# Recognition of a leucine rich repeat variant by a nanobody

The target was a leucine rich repeat variant from an unclassified Roseateles, possibly a single domain of the full protein.

Target sequence: MICSAEEFARLRISQIPAEQERAGSDDAPADVWLAVIERYPDMREWVANNKTVPLEVLDRLANDPSTAVRYTVAGKRKLSQDLQRALMRDPDSSVRHALACNAKCDTAVLAELTSDEEPFVSDAAKKRLQVRSGAL

Starting nanobody: QVQLQESGGGLVQAGGSLRLSCAASGSISGARTITWYRQAPGKQREWVATMLIYDRTDYASSVEGRFTLSRDNAKNTVYLQMNSLKPEDTAVYYCNLEIDSVKYWGQGTQVTVSS

This is the structural model for those sequences.
């Protein structure tokens, strides 16, 4: 368990592979994650990347001004339907593309993404739907 | 502010390979998207391939498996490796970079694939 924002920051920049693994895999209390977001803004995408980060924290990061942070959120497997619908309307096409490529993206959301104005987003959504149809 | 120059086009026989380059006058390390489009005479411009943040790539179905995007940040250059070329790949190829919400375009390079 990661017990402080300072501990997360140290683990994230460590050159020891096991410590970097802990930054990606260890859980932490929600207030620790929120403290990282406030005190280490350059590490927000790595908060989103952590495998244990709670949906509450992902909801906060989905509104981050950084496209890199929102892009990372869009790739998470635990996104709620509400969060997916917000991300499919993200002004940045790379965030919408990440959602279209997400294996856990709701089929209804994916279907709407097939009409996206950016060809690389709409094509990704069409490919994903074709894979799901073939897997039946 | 950023100027792009495509190169590497030319005449090649079907089944051949070409590598297109897109050289930028400034840093590309902050580019949000790197996209190649192509336009054949009398046709609308079509999307070919896009690289996003973290070097994730996606390709149009017509080129997937044959074309590969890459970049070299030290040289401020983007590449499109084109293998197994077909006559229908004949077009002017344009690179496009998006940096700080601004899209920059090159002037294009001609690719001609003979049967």
């Amino acid at each position: 368990m990661i017990c402080s924002a300072e501990e997360f920051a140290r683990l994230r920049i460590s050159q020891i592979p096991a410590e970097q693994e802990r930054a990606g895999s260890d859980d932490a209390p929600a207030d620790v994650w929120l403290a990282v977001i406030e005190r280490y803004p350059d590490m927000r995408e790595w908060v989103a990347n952590n495998k244990t980060v709670p949906l509450e924290v992902l909801d906060r990061l989905a509104n981050d001004p950084s496209t890199a942070v929102r892009y990372t959120v869009a790739g998470k497997r635990k996104l709620s339907q509400d969060l997916q619908r917000a991300l499919m309307r993200d002004p940045d096409s790379s965030v919408r593309h990440a959602l279209a490529c997400n294996a856990k993206c709701d089929t209804a959301v994916l279907a709407e993404l097939t009409s996206d104005e950016e060809p690389f987003v709409s094509d990704a959504a069409k490919k994903r739907l074709q894979v799901r149809s073939g897997a039946l | 502010q950023v100027q792009l120059q495509e190169s590497g086009g030319g005449l090649v026989q079907a089944g051949g390979s070409l590598r297109l380059s897109c050289a930028a006058s400034g840093s590309i390390s902050g580019a949000r998207t790197i996209t190649w489009y192509r336009q054949a005479p009398g046709k609308q411009r079509e999307w070919v391939a896009t690289m996003l943040i973290y070097d994730r790539t996606d390709y149009a179905s017509s080129v997937e498996g044959r074309f590969t995007l890459s970049r070299d940040n030290a040289k401020n250059t983007v590449y499109l490796q084109m293998n197994s070329l077909k006559p229908e790949d004949t077009a002017v190829y344009y690179c496009n970079l998006e940096i700080d919400s601004v899209k920059y375009w090159g002037q294009g390079t001609q690719v001609t694939v003979s049967s």

Both chains are numbered sequentially, without an antibody numbering scheme. The site on the target was mostly helical, with aromatic Y71, H97 and F120 among charged residues such as E45, D92, E118 and K127. The starting nanobody met it largely through CDR2.

All structures and binding effects described here were computed and would need experiments to confirm them. Each mutant was made from the best design so far, called the template, and compared with it.

1. With T50S in CDR2, the complex was predicted to form about as readily as before. Threonine had rested against target F120, whereas serine, a methyl group smaller, hardly reached it. The pose shifted and binder D58 gained a salt bridge to target R128, perhaps in compensation. The template was kept.

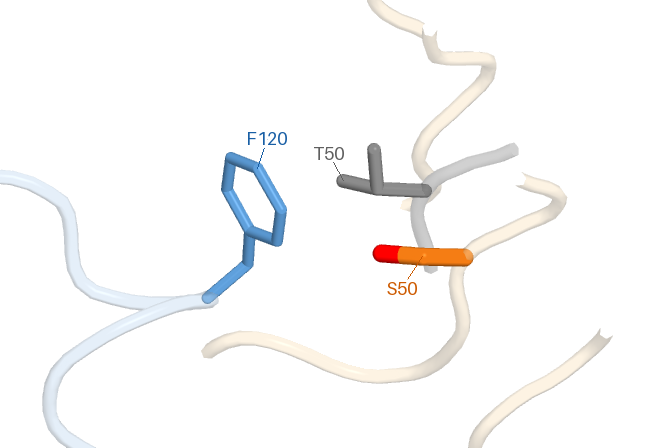
T50S beside target F120, with the old side chain gray, the new one orange and target residues blue. These views use one predicted model apiece and draw its polar contacts as dashes; the discussion ignores those that don't recur across predictions.

2. The CDR3 mutation S101G was predicted to outperform the template by a wide margin. Serine had made no steady contact, but the glycine backbone hydrogen-bonded to target D92. Binder Y37, E98 and D100 gained hydrogen bonds to target E118, S93 and T67, respectively, while binder R32 lost its salt bridge to target D92. Glycine's small size and backbone freedom probably let the loop settle closer. This mutant became the template.

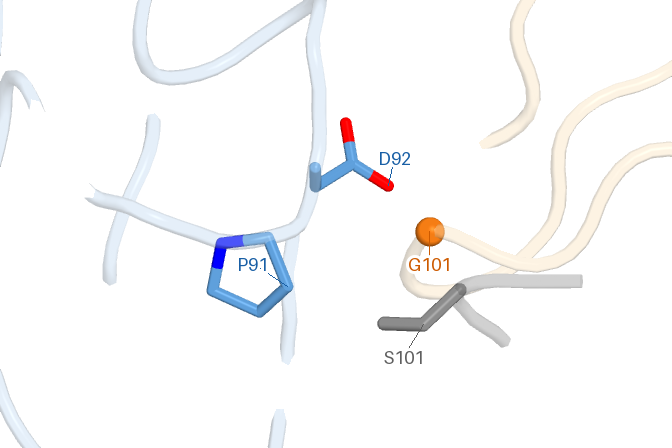
S101G near target P91 and D92, with the old binder laid onto the new pose.

3. Mutant G101I was a far weaker predicted hit than the template. The glycine backbone had bonded to target D92, but with isoleucine the nanobody could not be placed reliably. A bulky, β-branched residue plausibly obstructed that close approach, and glycine was retained.

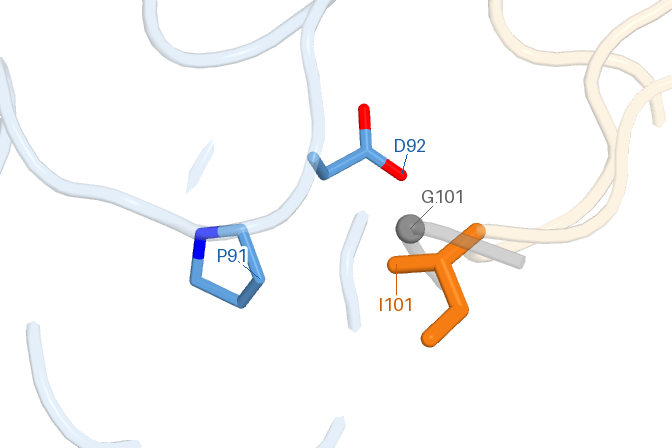
G101I near target P91 and D92.

4. With E98L in CDR3, the complex was predicted to form much less readily. Although glutamate lay near the like charge of target D92, it had hydrogen-bonded to both the side chain and backbone of target S93. Leucine could make neither bond, and no dependable pose emerged. The bonds apparently outweighed any repulsion, and E98 stayed.

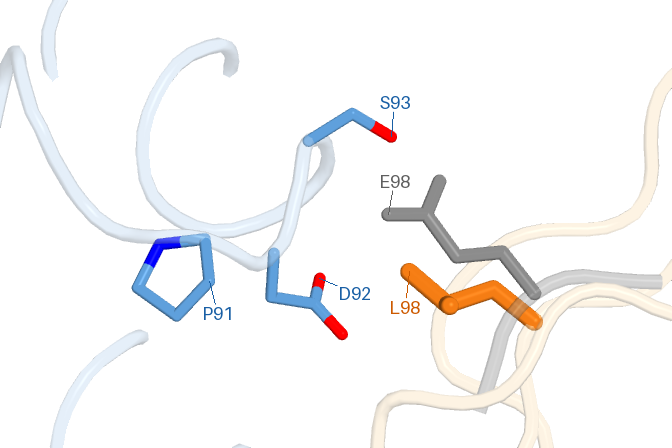
E98L near target P91, D92 and S93, with the mutant laid onto the earlier pose.

5. The CDR2 mutation Y54S left the template much the better predicted binder. Tyrosine had hydrogen-bonded to target E45 and leaned against target Y71. Serine kept a hydroxyl but was presumably too short to serve either partner, and its binding mode was uncertain. The mutation was dropped.

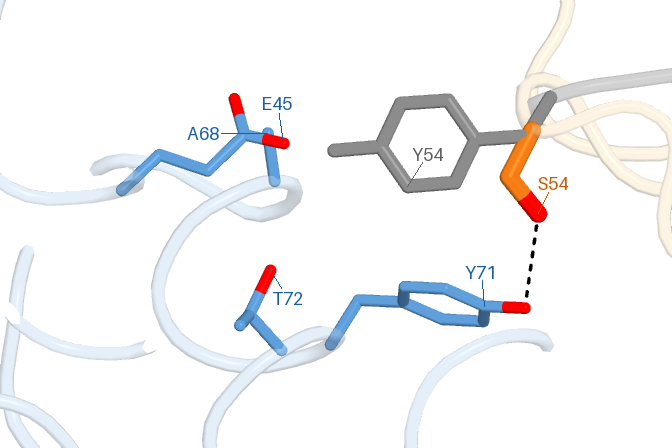
Y54S near target E45, A68, Y71 and T72.

6. Mutant L52I, in CDR2, was a weaker predicted hit. Leucine had nestled against target S94, H97 and F120, while isoleucine exchanged F120 for target Y71. Binder I53 and Y54 lost their hold on Y71, and Y54 lost its bond to target E45. Despite new contacts elsewhere, branching nearer the backbone seemed to disturb the loop's fit, so leucine remained.

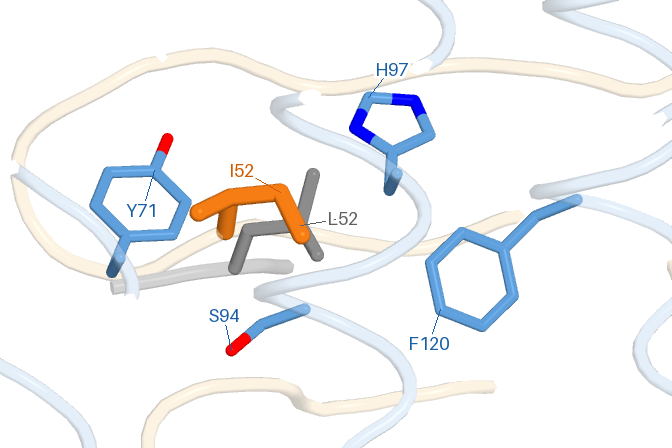
L52I among target Y71, S94, H97 and F120.

7. With Y59N in CDR2, the complex was predicted to form less readily. Tyrosine had only grazed target K127, and asparagine gained a backbone hydrogen bond to it. Farther off, however, binder Y37 and D100 lost their bonds to target E118 and T67. The local contacts did not explain the decline, which may have reflected those distant losses. Tyrosine was kept.

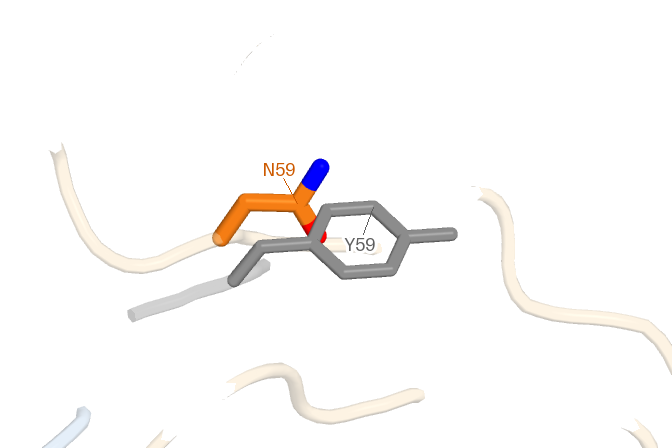
Y59N, with no target residue close enough to be drawn.

8. After L52M, the template remained the better predicted binder. Methionine touched target S94, H97 and F120 just as leucine had, but binder Y37 and E98 lost hydrogen bonds to target E118 and S93. The longer, more flexible side chain may have seated the nanobody differently.

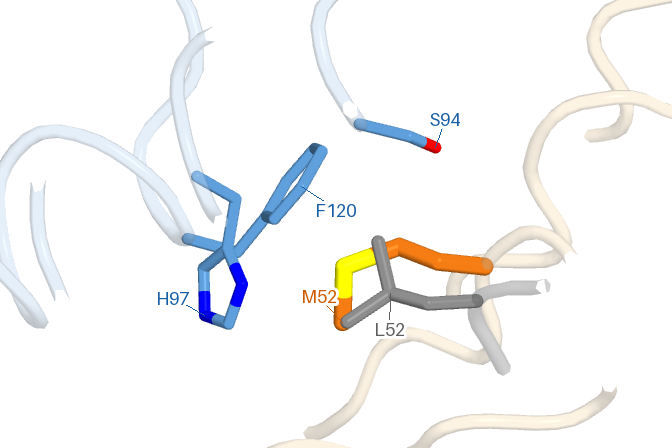
L52M among target S94, H97 and F120.

9. Mutant T50N was a predicted hit comparable to the template. Asparagine preserved the contact with target F120. Binder W47 gained a hydrogen bond to target D123, while binder D58 lost its salt bridge to target K127. These changes may have balanced out, and the template stood.

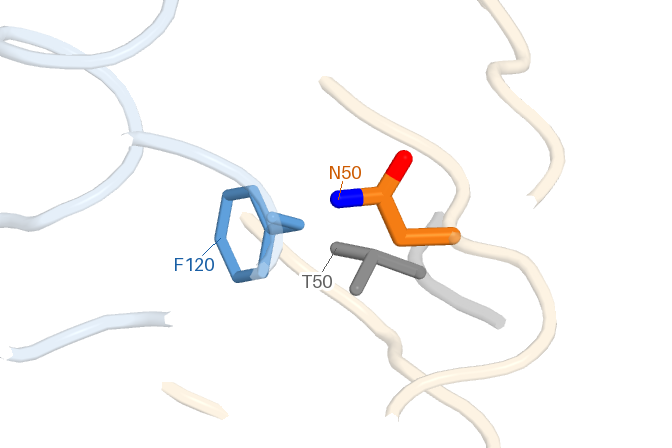
T50N beside target F120.

10. With K103R in CDR3, the complex was predicted to form far less readily. Lysine had made a salt bridge to target E118. Arginine conserved the charge, yet yielded no trustworthy pose. Its broader, flat guanidinium group may not have fitted where the compact amine did, and lysine was retained.

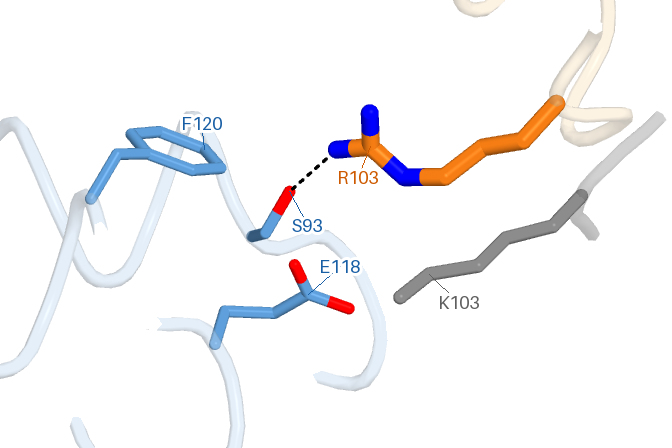
K103R near target S93, E118 and F120.

11. The CDR2 mutation D58Q left the template far ahead in predicted binding. Aspartate had formed a hydrogen bond to target H97 and a salt bridge to target K127, whereas the glutamine mutant could not be positioned with confidence. T50N had lost that salt bridge without penalty, so the short reach to H97 may have mattered as well as the charge. D58 stayed.

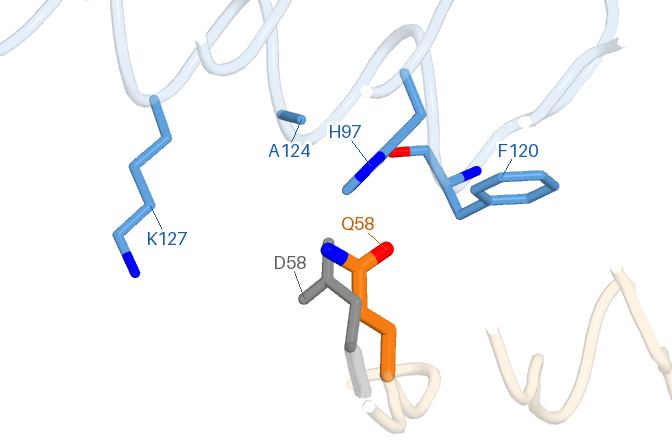
D58Q near target H97, F120, A124 and K127.

12. Mutant L52F was a weaker predicted hit than the template. The ring kept leucine's contacts with target S94, H97 and F120, but binder D100 lost its bond to target T67. Three hydrophobic replacements had now fallen short, suggesting that this position depended on leucine's particular shape. It was left unchanged.

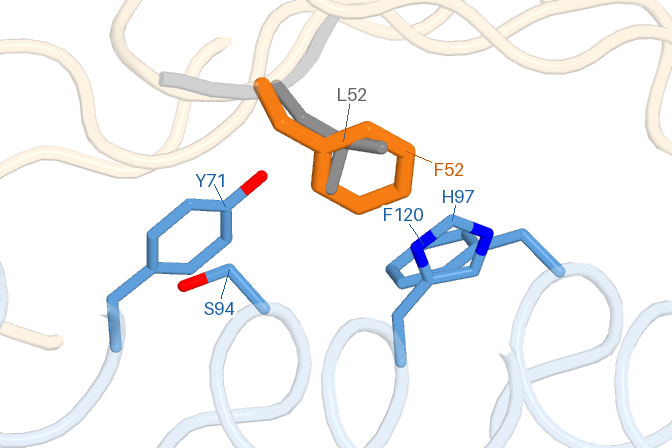
L52F among target Y71, S94, H97 and F120.

13. With R56E in CDR2, the complex was predicted to form much less readily. Arginine had only brushed target Y71 in this template, so lost contact hardly explained why the mutant had no reliable pose. A further negative charge near binder D55 and D58 may have been unfavorable. The mutation was discarded.

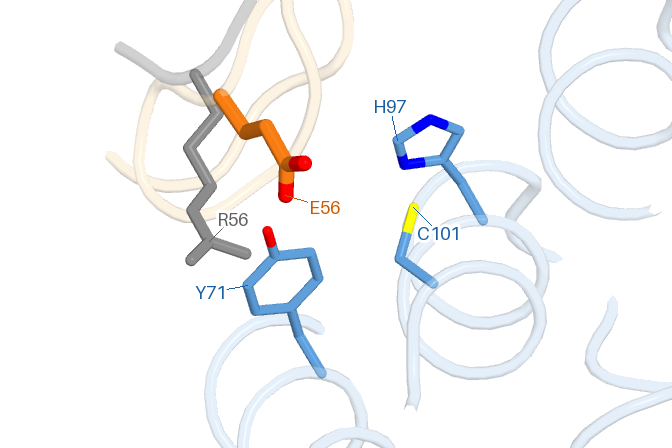
R56E near target Y71, H97 and C101, with the mutant laid onto the earlier pose.

14. The CDR2 mutation I53P was predicted to outperform the template. Isoleucine had lain against target A68 and Y71. Proline kept Y71 and met target S94 instead of A68, while binder R56 gained a hydrogen bond to Y71. By restricting the backbone, the proline ring may have held the loop in a suitable shape. This mutant became the template.

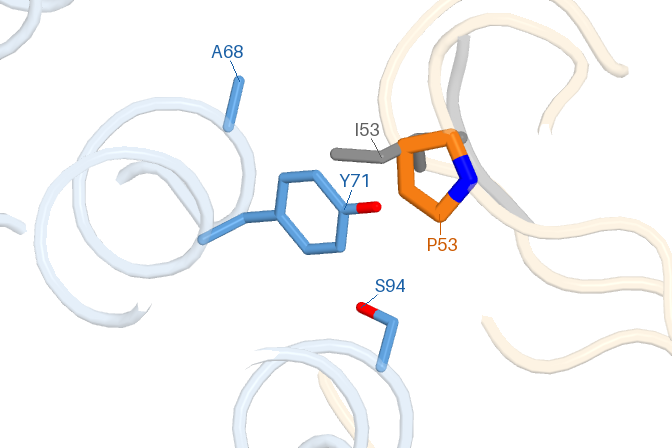
I53P among target A68, Y71 and S94.

15. Mutant T50A was a stronger predicted hit than the new template. Alanine still touched target F120, and binder T35 now joined it there. Binder W47 gained a hydrogen bond to target D123, and binder D58 settled against target H97. Since serine and asparagine had brought no gain on earlier templates, a side chain both small and nonpolar seemed to allow the closest fit. The mutation was carried forward.

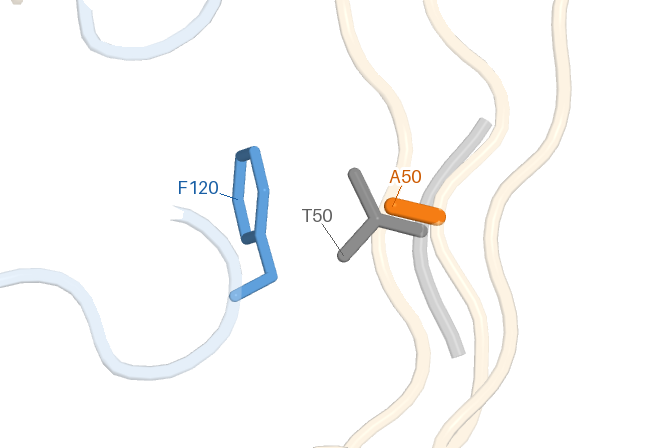
T50A beside target F120.

16. With Y54N, the complex was predicted to form about as readily as the template's. Asparagine gave up the hydrogen bond to target E45 and scarcely reached target Y71, but the backbone of binder P53 gained a bond to Y71. Tyrosine was therefore not indispensable. The contrast with Y54S could have arisen from asparagine itself or from the newer template, which was kept.

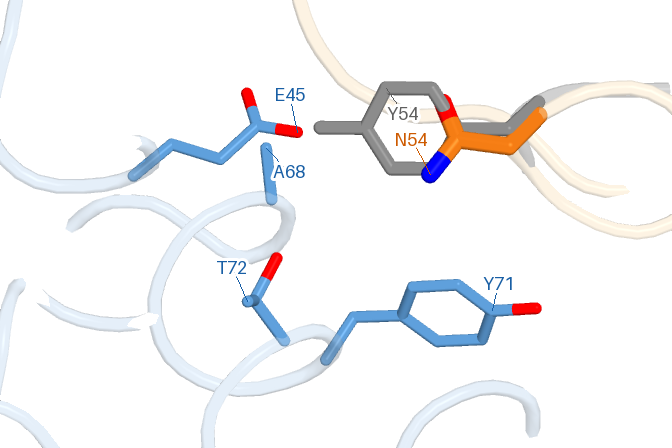
Y54N near target E45, A68, Y71 and T72.

17. The mutation R56M was predicted to match the template. Arginine had been hydrogen-bonded to target Y71 and lain against it, whereas methionine made only marginal contact. Neither that bond nor a positive charge appeared essential here. The R56E result may thus have reflected the added negative charge, although the templates differed. Arginine was retained.

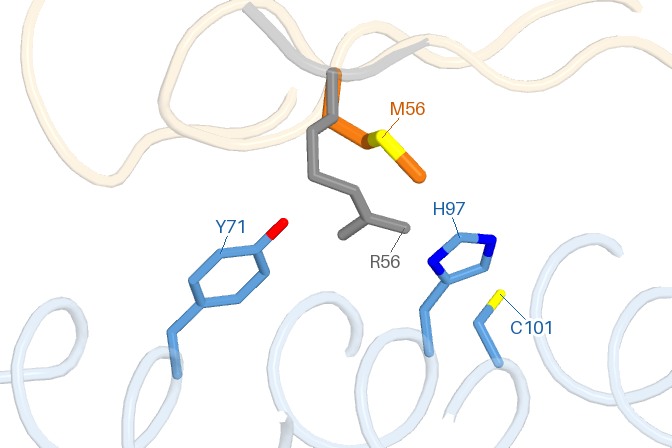
R56M near target Y71, H97 and C101.

The best design overall was the mutant from paragraph 15, carrying S101G, I53P and T50A. It had a confidently modelled interface and was predicted to bind far better than the starting nanobody.

Final nanobody: QVQLQESGGGLVQAGGSLRLSCAASGSISGARTITWYRQAPGKQREWVAAMLPYDRTDYASSVEGRFTLSRDNAKNTVYLQMNSLKPEDTAVYYCNLEIDGVKYWGQGTQVTVSS

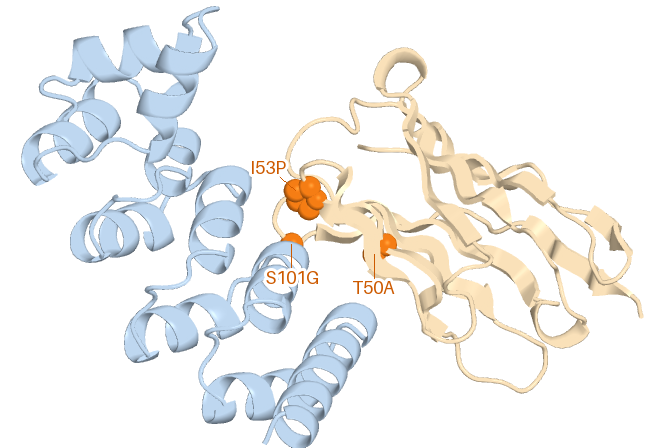
The final complex, with the target pale blue, the binder pale orange and the side chains that differ from the start as orange spheres.

For this target, the predictions favored a close nonpolar fit along the helices. Binder L52 lay against target S94, H97 and F120, a small A50 sat beside F120, and P53 met target Y71 and S94. Around these, the favored polar partners were binder D58 for target H97, E98 for target S93 and K103 for target E118. Glycine at binder position 101, whose backbone bonded to target D92, gave the largest predicted gain.

The predictions disfavored bulk at binder position 101, leucine at 98, glutamine at 58, asparagine at 59, and even conservative replacements of L52 or K103. Binder positions 54 and 56 accepted asparagine and methionine, respectively, in the final background, but serine at 54 and glutamate at 56 had fared very poorly in an earlier one and were best avoided.